# Side-chain edits in a minibinder against a glutaredoxin-1-like protein

## Starting design

The starting design was a 94-residue, strand-rich minibinder modelled against a glutaredoxin-1-like protein from Boreoeutheria. All structures and binding outcomes here were predicted in silico, and none was measured.

Target: MPETRKYQYTVQILGSGRNPVMVVTTFRPFPIYRNKLRPVSLAHEFVNSKIQPGKVVVFIKPTCPYCKKTQEILSQLPFKQGVLEFVDITATDDVNEIQDYLQQLTGARTVPRVFIGKNCIGGCSDLITMQQSGELVTRLKQIGALQ

Starting binder: NNYDGSKQTLEDIIPLDPDDPDEYVKVEITLRPRRDSNGREIIEVETDVYYRGEFKGRRTVTIPLGSSATVTFEFEDKDGNTLTVIITYRWSAQ

The predicted pose of the binder on its target:
Amino acid sequence: MPETRKYQYTVQILGSGRNPVMVVTTFRPFPIYRNKLRPVSLAHEFVNSKIQPGKVVVFIKPTCPYCKKTQEILSQLPFKQGVLEFVDITATDDVNEIQDYLQQLTGARTVPRVFIGKNCIGGCSDLITMQQSGELVTRLKQIGALQ
Amino acid sequence: NNYDGSKQTLEDIIPLDPDDPDEYVKVEITLRPRRDSNGREIIEVETDVYYRGEFKGRRTVTIPLGSSATVTFEFEDKDGNTLTVIITYRWSAQ
């Protein structure tokens, strides 16, 4: 039996020397057949498959200097085998969609994006701050990530 | 509106200057109802933005039922100033 959904969007346009523009459009309801819903996009599934409890995952681009710095910092720590993973998001055609999902998930689409377990701690500057305060090692020990 | 229960495509044209008919933003939106890995209902929203007829970018966002999400585009206008287009989506049960 179909169900009805609705959605709404607003468009706000800002520019130097321009008045803001806002458009509200009420969407028409349309039927949804829940037993025929297809899986989420490959980008969503890809990112979610990498983020796991007990792992440290960093989404990177190979050409990014901050990604290199992040790899240097983390690679010096005595991680248990298989816990630390660097994920090159340019290895697929879905880079923009992956970054869009990272924006939705964490509030930022930039790389590096660092996850300790399921929690995003931010990017390179956040990692450095966390390292300098001693919190990085504390959290890694809490999830059992270090030898 | 064109939909078949698996997607819906919409467009909206937003004039920015009453004295220049070419000064507009066009937003093309594709809505795809989906199921997440836990079987929960979401919608994938693909947003394409055009300015003065030129494609400026595409963003894709997923929205759980009862939630909202925002996508942002930045590009230069005809005068070299930054234009920012912010689109906020909300998806809800009836």

Binder strand 6 paired through its backbone with the target's N-terminal strand, from K6 to L14. Side chains from binder strands 1, 2 and 6 covered target Y7, Y9, V11 and I13. The end of strand 2 met the target segment from F30 to V40, while strand 4 lay against target D100 and Q104. Each trial was compared with the template, the best design up to that point.

## Around the target's N-terminal strand

In trial 1, P33E left predicted affinity about the same. Binder P33, in strand 2, had packed against target F30 and I32. Glutamate kept that packing and added a hydrogen bond to target Y7. The new bond may only have repaid the cost of placing a charge among nonpolar groups, and the edit was not kept.

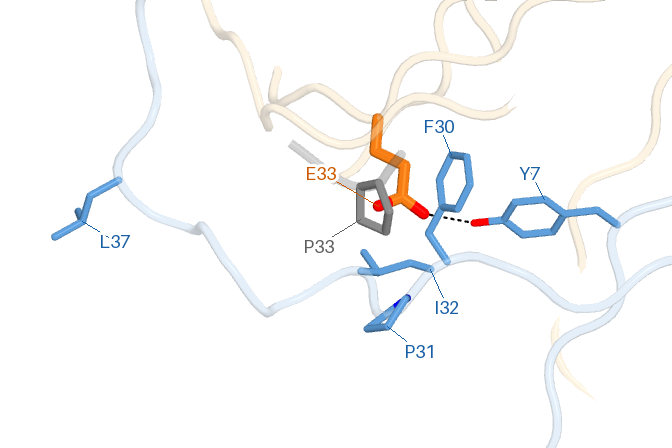
P33E near target Y7, F30 and I32, with the old side chain gray, the new one orange and target residues blue. In every panel, a dashed line is a polar contact in that particular model; only those that persist from model to model count as bonds in the text.

V85W, in trial 2, was neither favored nor disfavored by the calculation. Valine in strand 6 had rested on target I13, whereas tryptophan met target Y7, Y9 and F27 in a different pose. The bulky ring apparently exchanged one arrangement for a comparable one, and valine was retained.

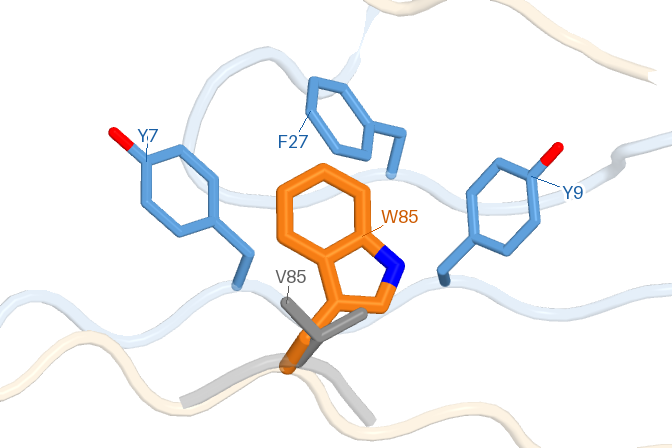
V85W with target Y7, Y9 and F27, the old binder laid onto the new pose.

Trial 3, E41Y, underperformed by a wide margin in silico. Binder E41, in strand 3, had formed salt bridges with target R5 and R34 and packed on target L37, despite lying near target E3. The variant could not be placed reliably, so its contacts were unknown. Tyrosine cannot balance the arginines' charge, which plausibly explained the loss, and it was discarded.

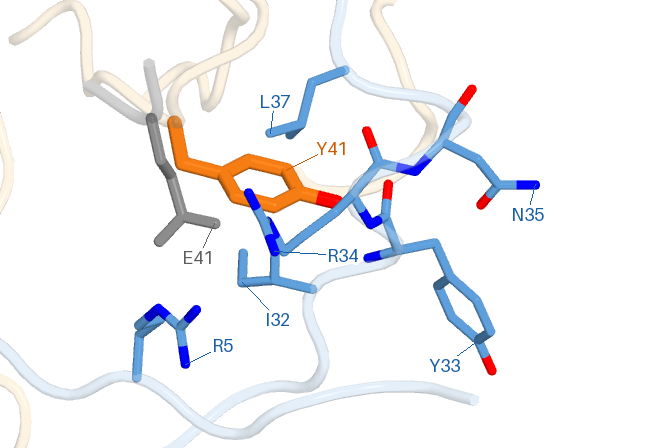
E41Y laid onto the earlier pose, near target R5, R34 and L37.

Predicted affinity increased with Y89H in trial 4. The strand 6 tyrosine had packed on target Y9; histidine instead packed on target Y7 and hydrogen-bonded to it, while binder L10 gained contact with target Y9. A smaller polar ring seemed to suit this space between aromatic side chains. The variant became the template.

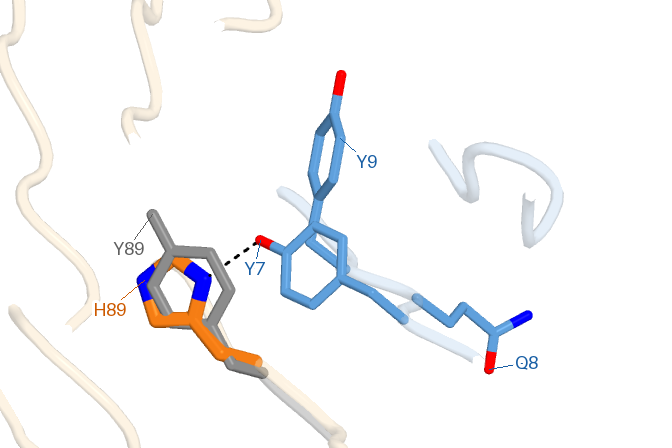
Y89H beside target Y7, Q8 and Y9.

## Charged contacts and binder position 62

In trial 5, E23D performed on a par with the template in silico and was set aside. This binder loop position formed a salt bridge with target R18 as either glutamate or aspartate, suggesting that the pairing tolerated a shorter side chain.

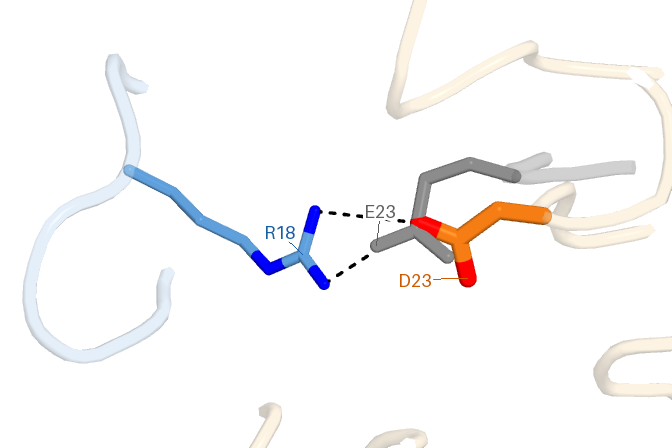
E23D beside target R18.

The calculation was similarly indifferent to T62R in trial 6. In the template, this strand 4 threonine touched target H44 and hydrogen-bonded to target Q104. Arginine kept only the contact with H44, which suggested that the bonds to Q104 contributed little. Threonine stayed in place.

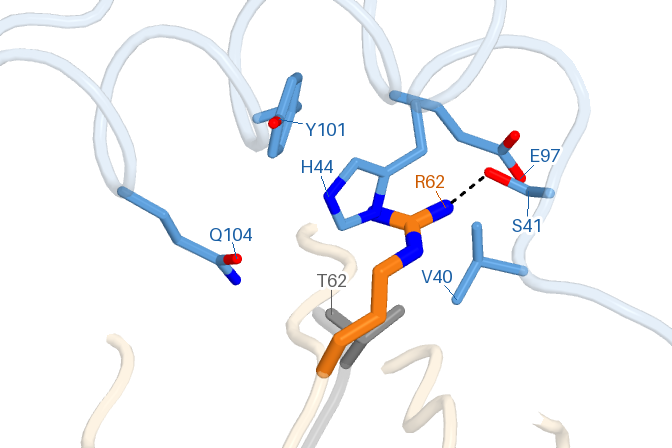
T62R near target H44, Y101 and Q104.

R34E, in trial 7, made no appreciable difference to predicted affinity. Binder R34, in strand 2, had packed against target R38, P39 and V40. Glutamate lost the proline contact but formed a salt bridge with target R38, while binder T62 lost its bonds to target Q104. An exposed ion pair competes with water and may have been worth little here. The edit was dropped.

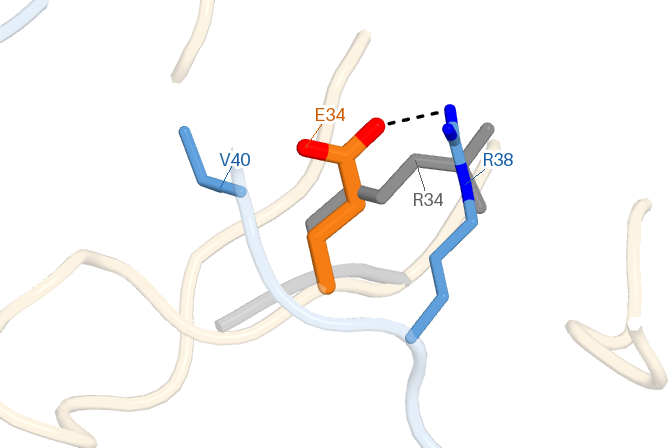
R34E with target R38 and V40, the old binder laid onto the new pose.

Trial 8, T62I, was strongly favored by the calculation. Isoleucine gave up threonine's contacts with target H44 and Q104 and packed on target F46, and binder E44 and E46 formed salt bridges with target K50. Since arginine had brought no gain at this position, a branched nonpolar side chain may have encouraged a better seating of this side of the binder. The variant became the template.

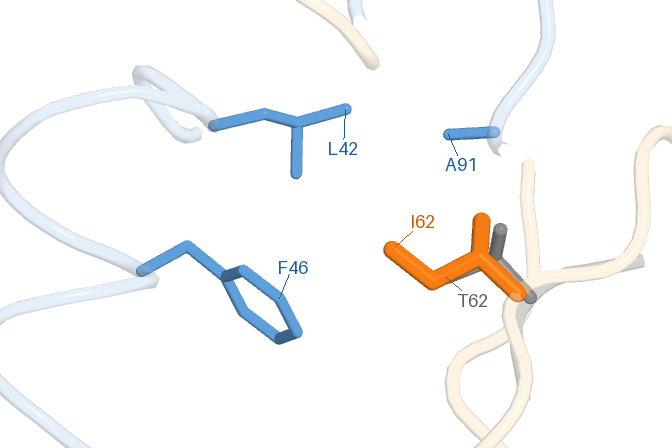
T62I with target L42, F46 and A91, the old binder laid onto the new pose.

## Side chains of binder strands 4 and 6

Predicted affinity decreased sharply with L83A in trial 9. Leucine in strand 6 had packed on target I13 and R18, but alanine only grazed target L14 and G15. Like charges also came together elsewhere, binder D36 near target D93 and binder E74 near target E72. Lost packing and repulsion may both have contributed, and leucine was retained.

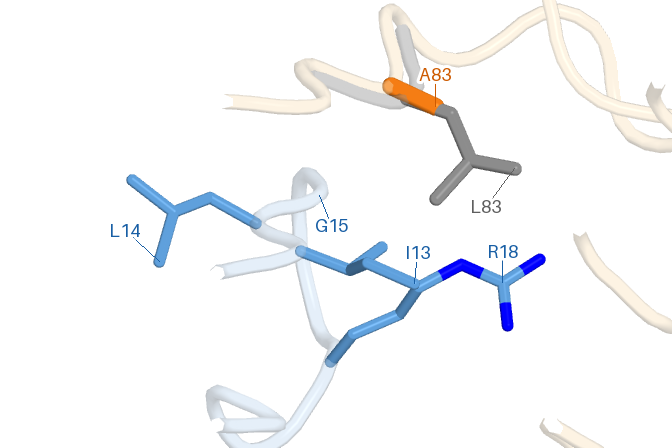
L83A near target I13, L14, G15 and R18.

In trial 10, R59Y outperformed the template in silico. The strand 4 arginine had hydrogen-bonded to target Q71 and packed against it and target F86. Tyrosine packed on target I60 and F86, a nonpolar patch that probably suited a ring better than a charge. The backbones of binder K56 and T72 gained hydrogen bonds to target S75 and Q71, respectively, although binder E46 lost its salt bridge. The edit was carried forward.

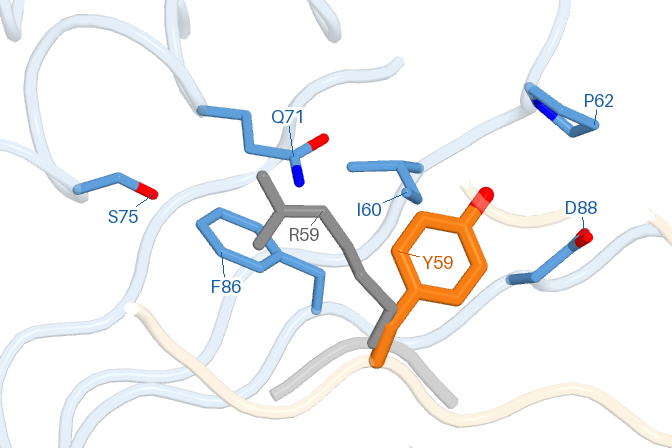
R59Y among target I60, Q71, F86 and D88.

F55L, in trial 11, was heavily disfavored by the calculation. Binder F55, also in strand 4, had nestled against target F79, Q81, G82 and L84, whereas leucine made no lasting contact. Backbone hydrogen bonds from binder K56 to target S75 and from binder R58 to target L84 disappeared too. The broad ring therefore appeared to anchor this end of the strand, and it was kept.

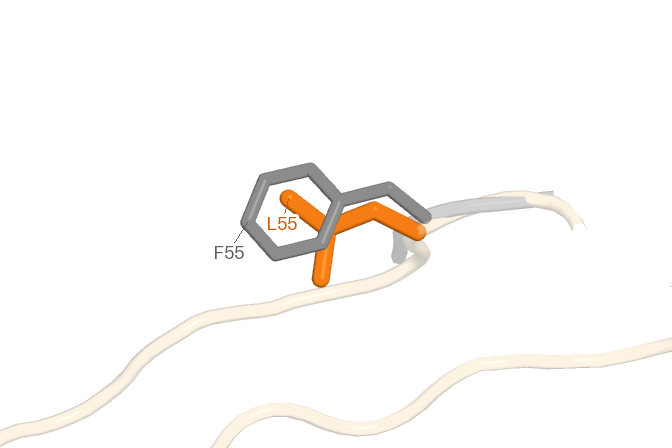
F55L, with the old binder laid onto the new pose and no target residue close enough to be drawn.

Trial 12, E23Y/L83T, roughly matched the template in silico and was not adopted. Binder Y23 packed on target R18 in place of the salt bridge, and T83 only brushed target I13 and L14. Binder D77 also lost its bridge to target R18, while binder E74 gained one to target K68. Unlike in trial 9, losing leucine was tolerated, so its packing was not indispensable. Threonine's strand preference or the new tyrosine might have compensated, but the paired edits could not distinguish these explanations.

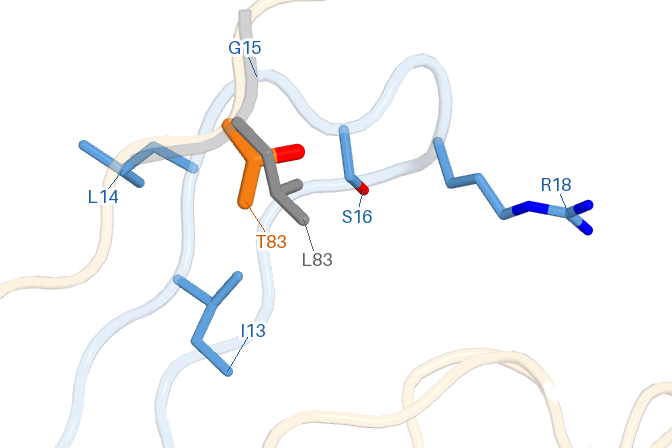
L83T, from the E23Y/L83T variant, near target I13, L14 and R18.

## Binder loops and strand 3

In trial 13, S37R/I42V increased predicted affinity. Binder S37, in a loop, had made no persistent contact, whereas arginine formed salt bridges with target D94 and E97. In strand 3, shortening I42 to valine weakened its packing on target V40. Binder I43 gained contact with target F30, and binder Y59 traded packing on target F86 for a hydrogen bond to target D88. Charge complementarity was a plausible cause, but neither edit was tested alone. Both entered the template.

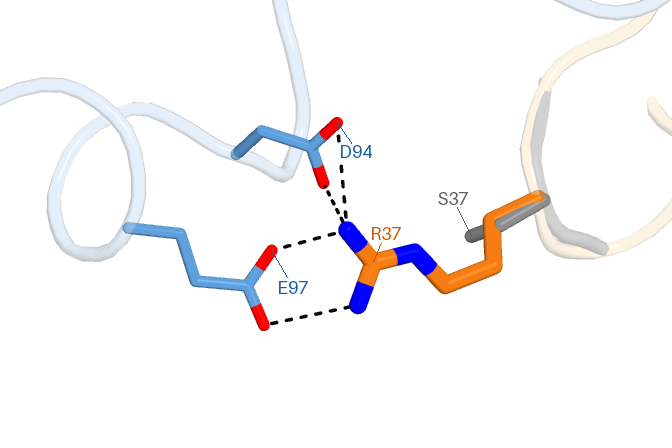
S37R, from the S37R/I42V variant, with target D94 and E97.

L16W, in trial 14, left predicted affinity essentially unchanged. The loop leucine had packed on target I13, and tryptophan reached target V21 as well. However, binder E23 and D77 lost their salt bridges with target R18, possibly offsetting the added packing. The template was retained.

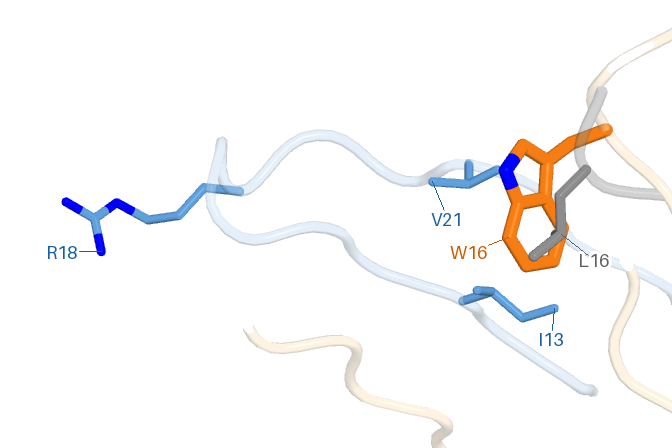
L16W near target I13, R18 and V21.

The calculation showed no preference for or against N1W in trial 15. Both asparagine and tryptophan at the binder's N-terminus made only glancing contact with target R38, so the larger ring apparently found little to cover. Binder R40 lost a salt bridge with target D93, and the edit was not kept.

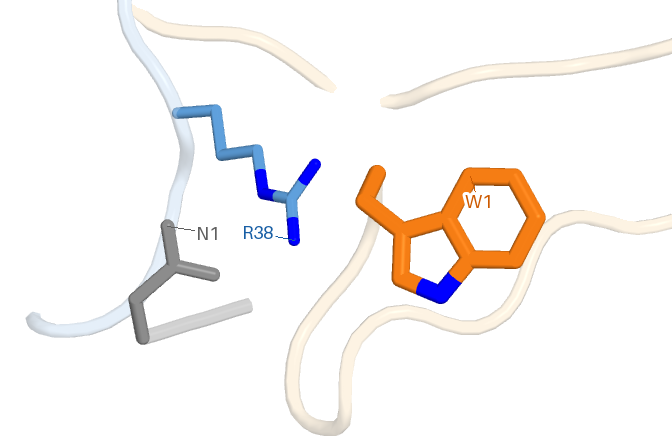
N1W with target R38, the old binder laid onto the new pose.

## The resulting complex

The best design was that of trial 13, carrying S37R/I42V/R59Y/T62I/Y89H. It far outperformed the starting design in silico, and its interface was predicted with confidence. Strand 6 kept its original pairing, while strand 4 now paired with target L84, F86 and D88. Binder I62 lay against target T92 rather than F46, so its exact partner was uncertain.

Final binder: NNYDGSKQTLEDIIPLDPDDPDEYVKVEITLRPRRDRNGREVIEVETDVYYRGEFKGRYTVIIPLGSSATVTFEFEDKDGNTLTVIITHRWSAQ

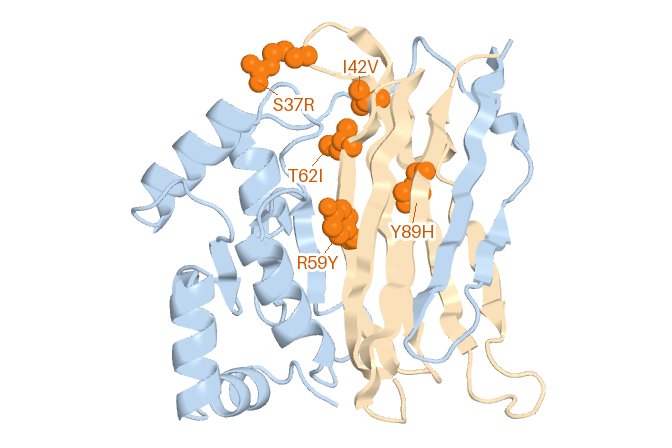
The whole final complex, with the target pale blue, the binder pale orange and side chains that differ from the start as orange spheres.

## What the target asks of a binder

The predictions favored a binder that paired with two target strands, K6 to L14 and L84 to D88, and covered target Y7, Y9, V11, I13 and F30 with largely nonpolar side chains. Among binder positions, they favored phenylalanine at 55 against target F79 and L84, tyrosine at 59 near target I60, isoleucine at 62, and histidine at 89 beside target Y7. Leucine suited position 83, although threonine was tolerated together with Y23. Glutamate was preferred at 41, facing target R5 and R34. Arginine at 37, facing target D94 and E97, was favored in combination with V42.

The substitutions to avoid, by these predictions, were tyrosine at 41, leucine at 55 and alanine at 83. Tryptophan at 1, 16 or 85 brought no computed benefit, and neither did the new polar contacts at 33 and 34.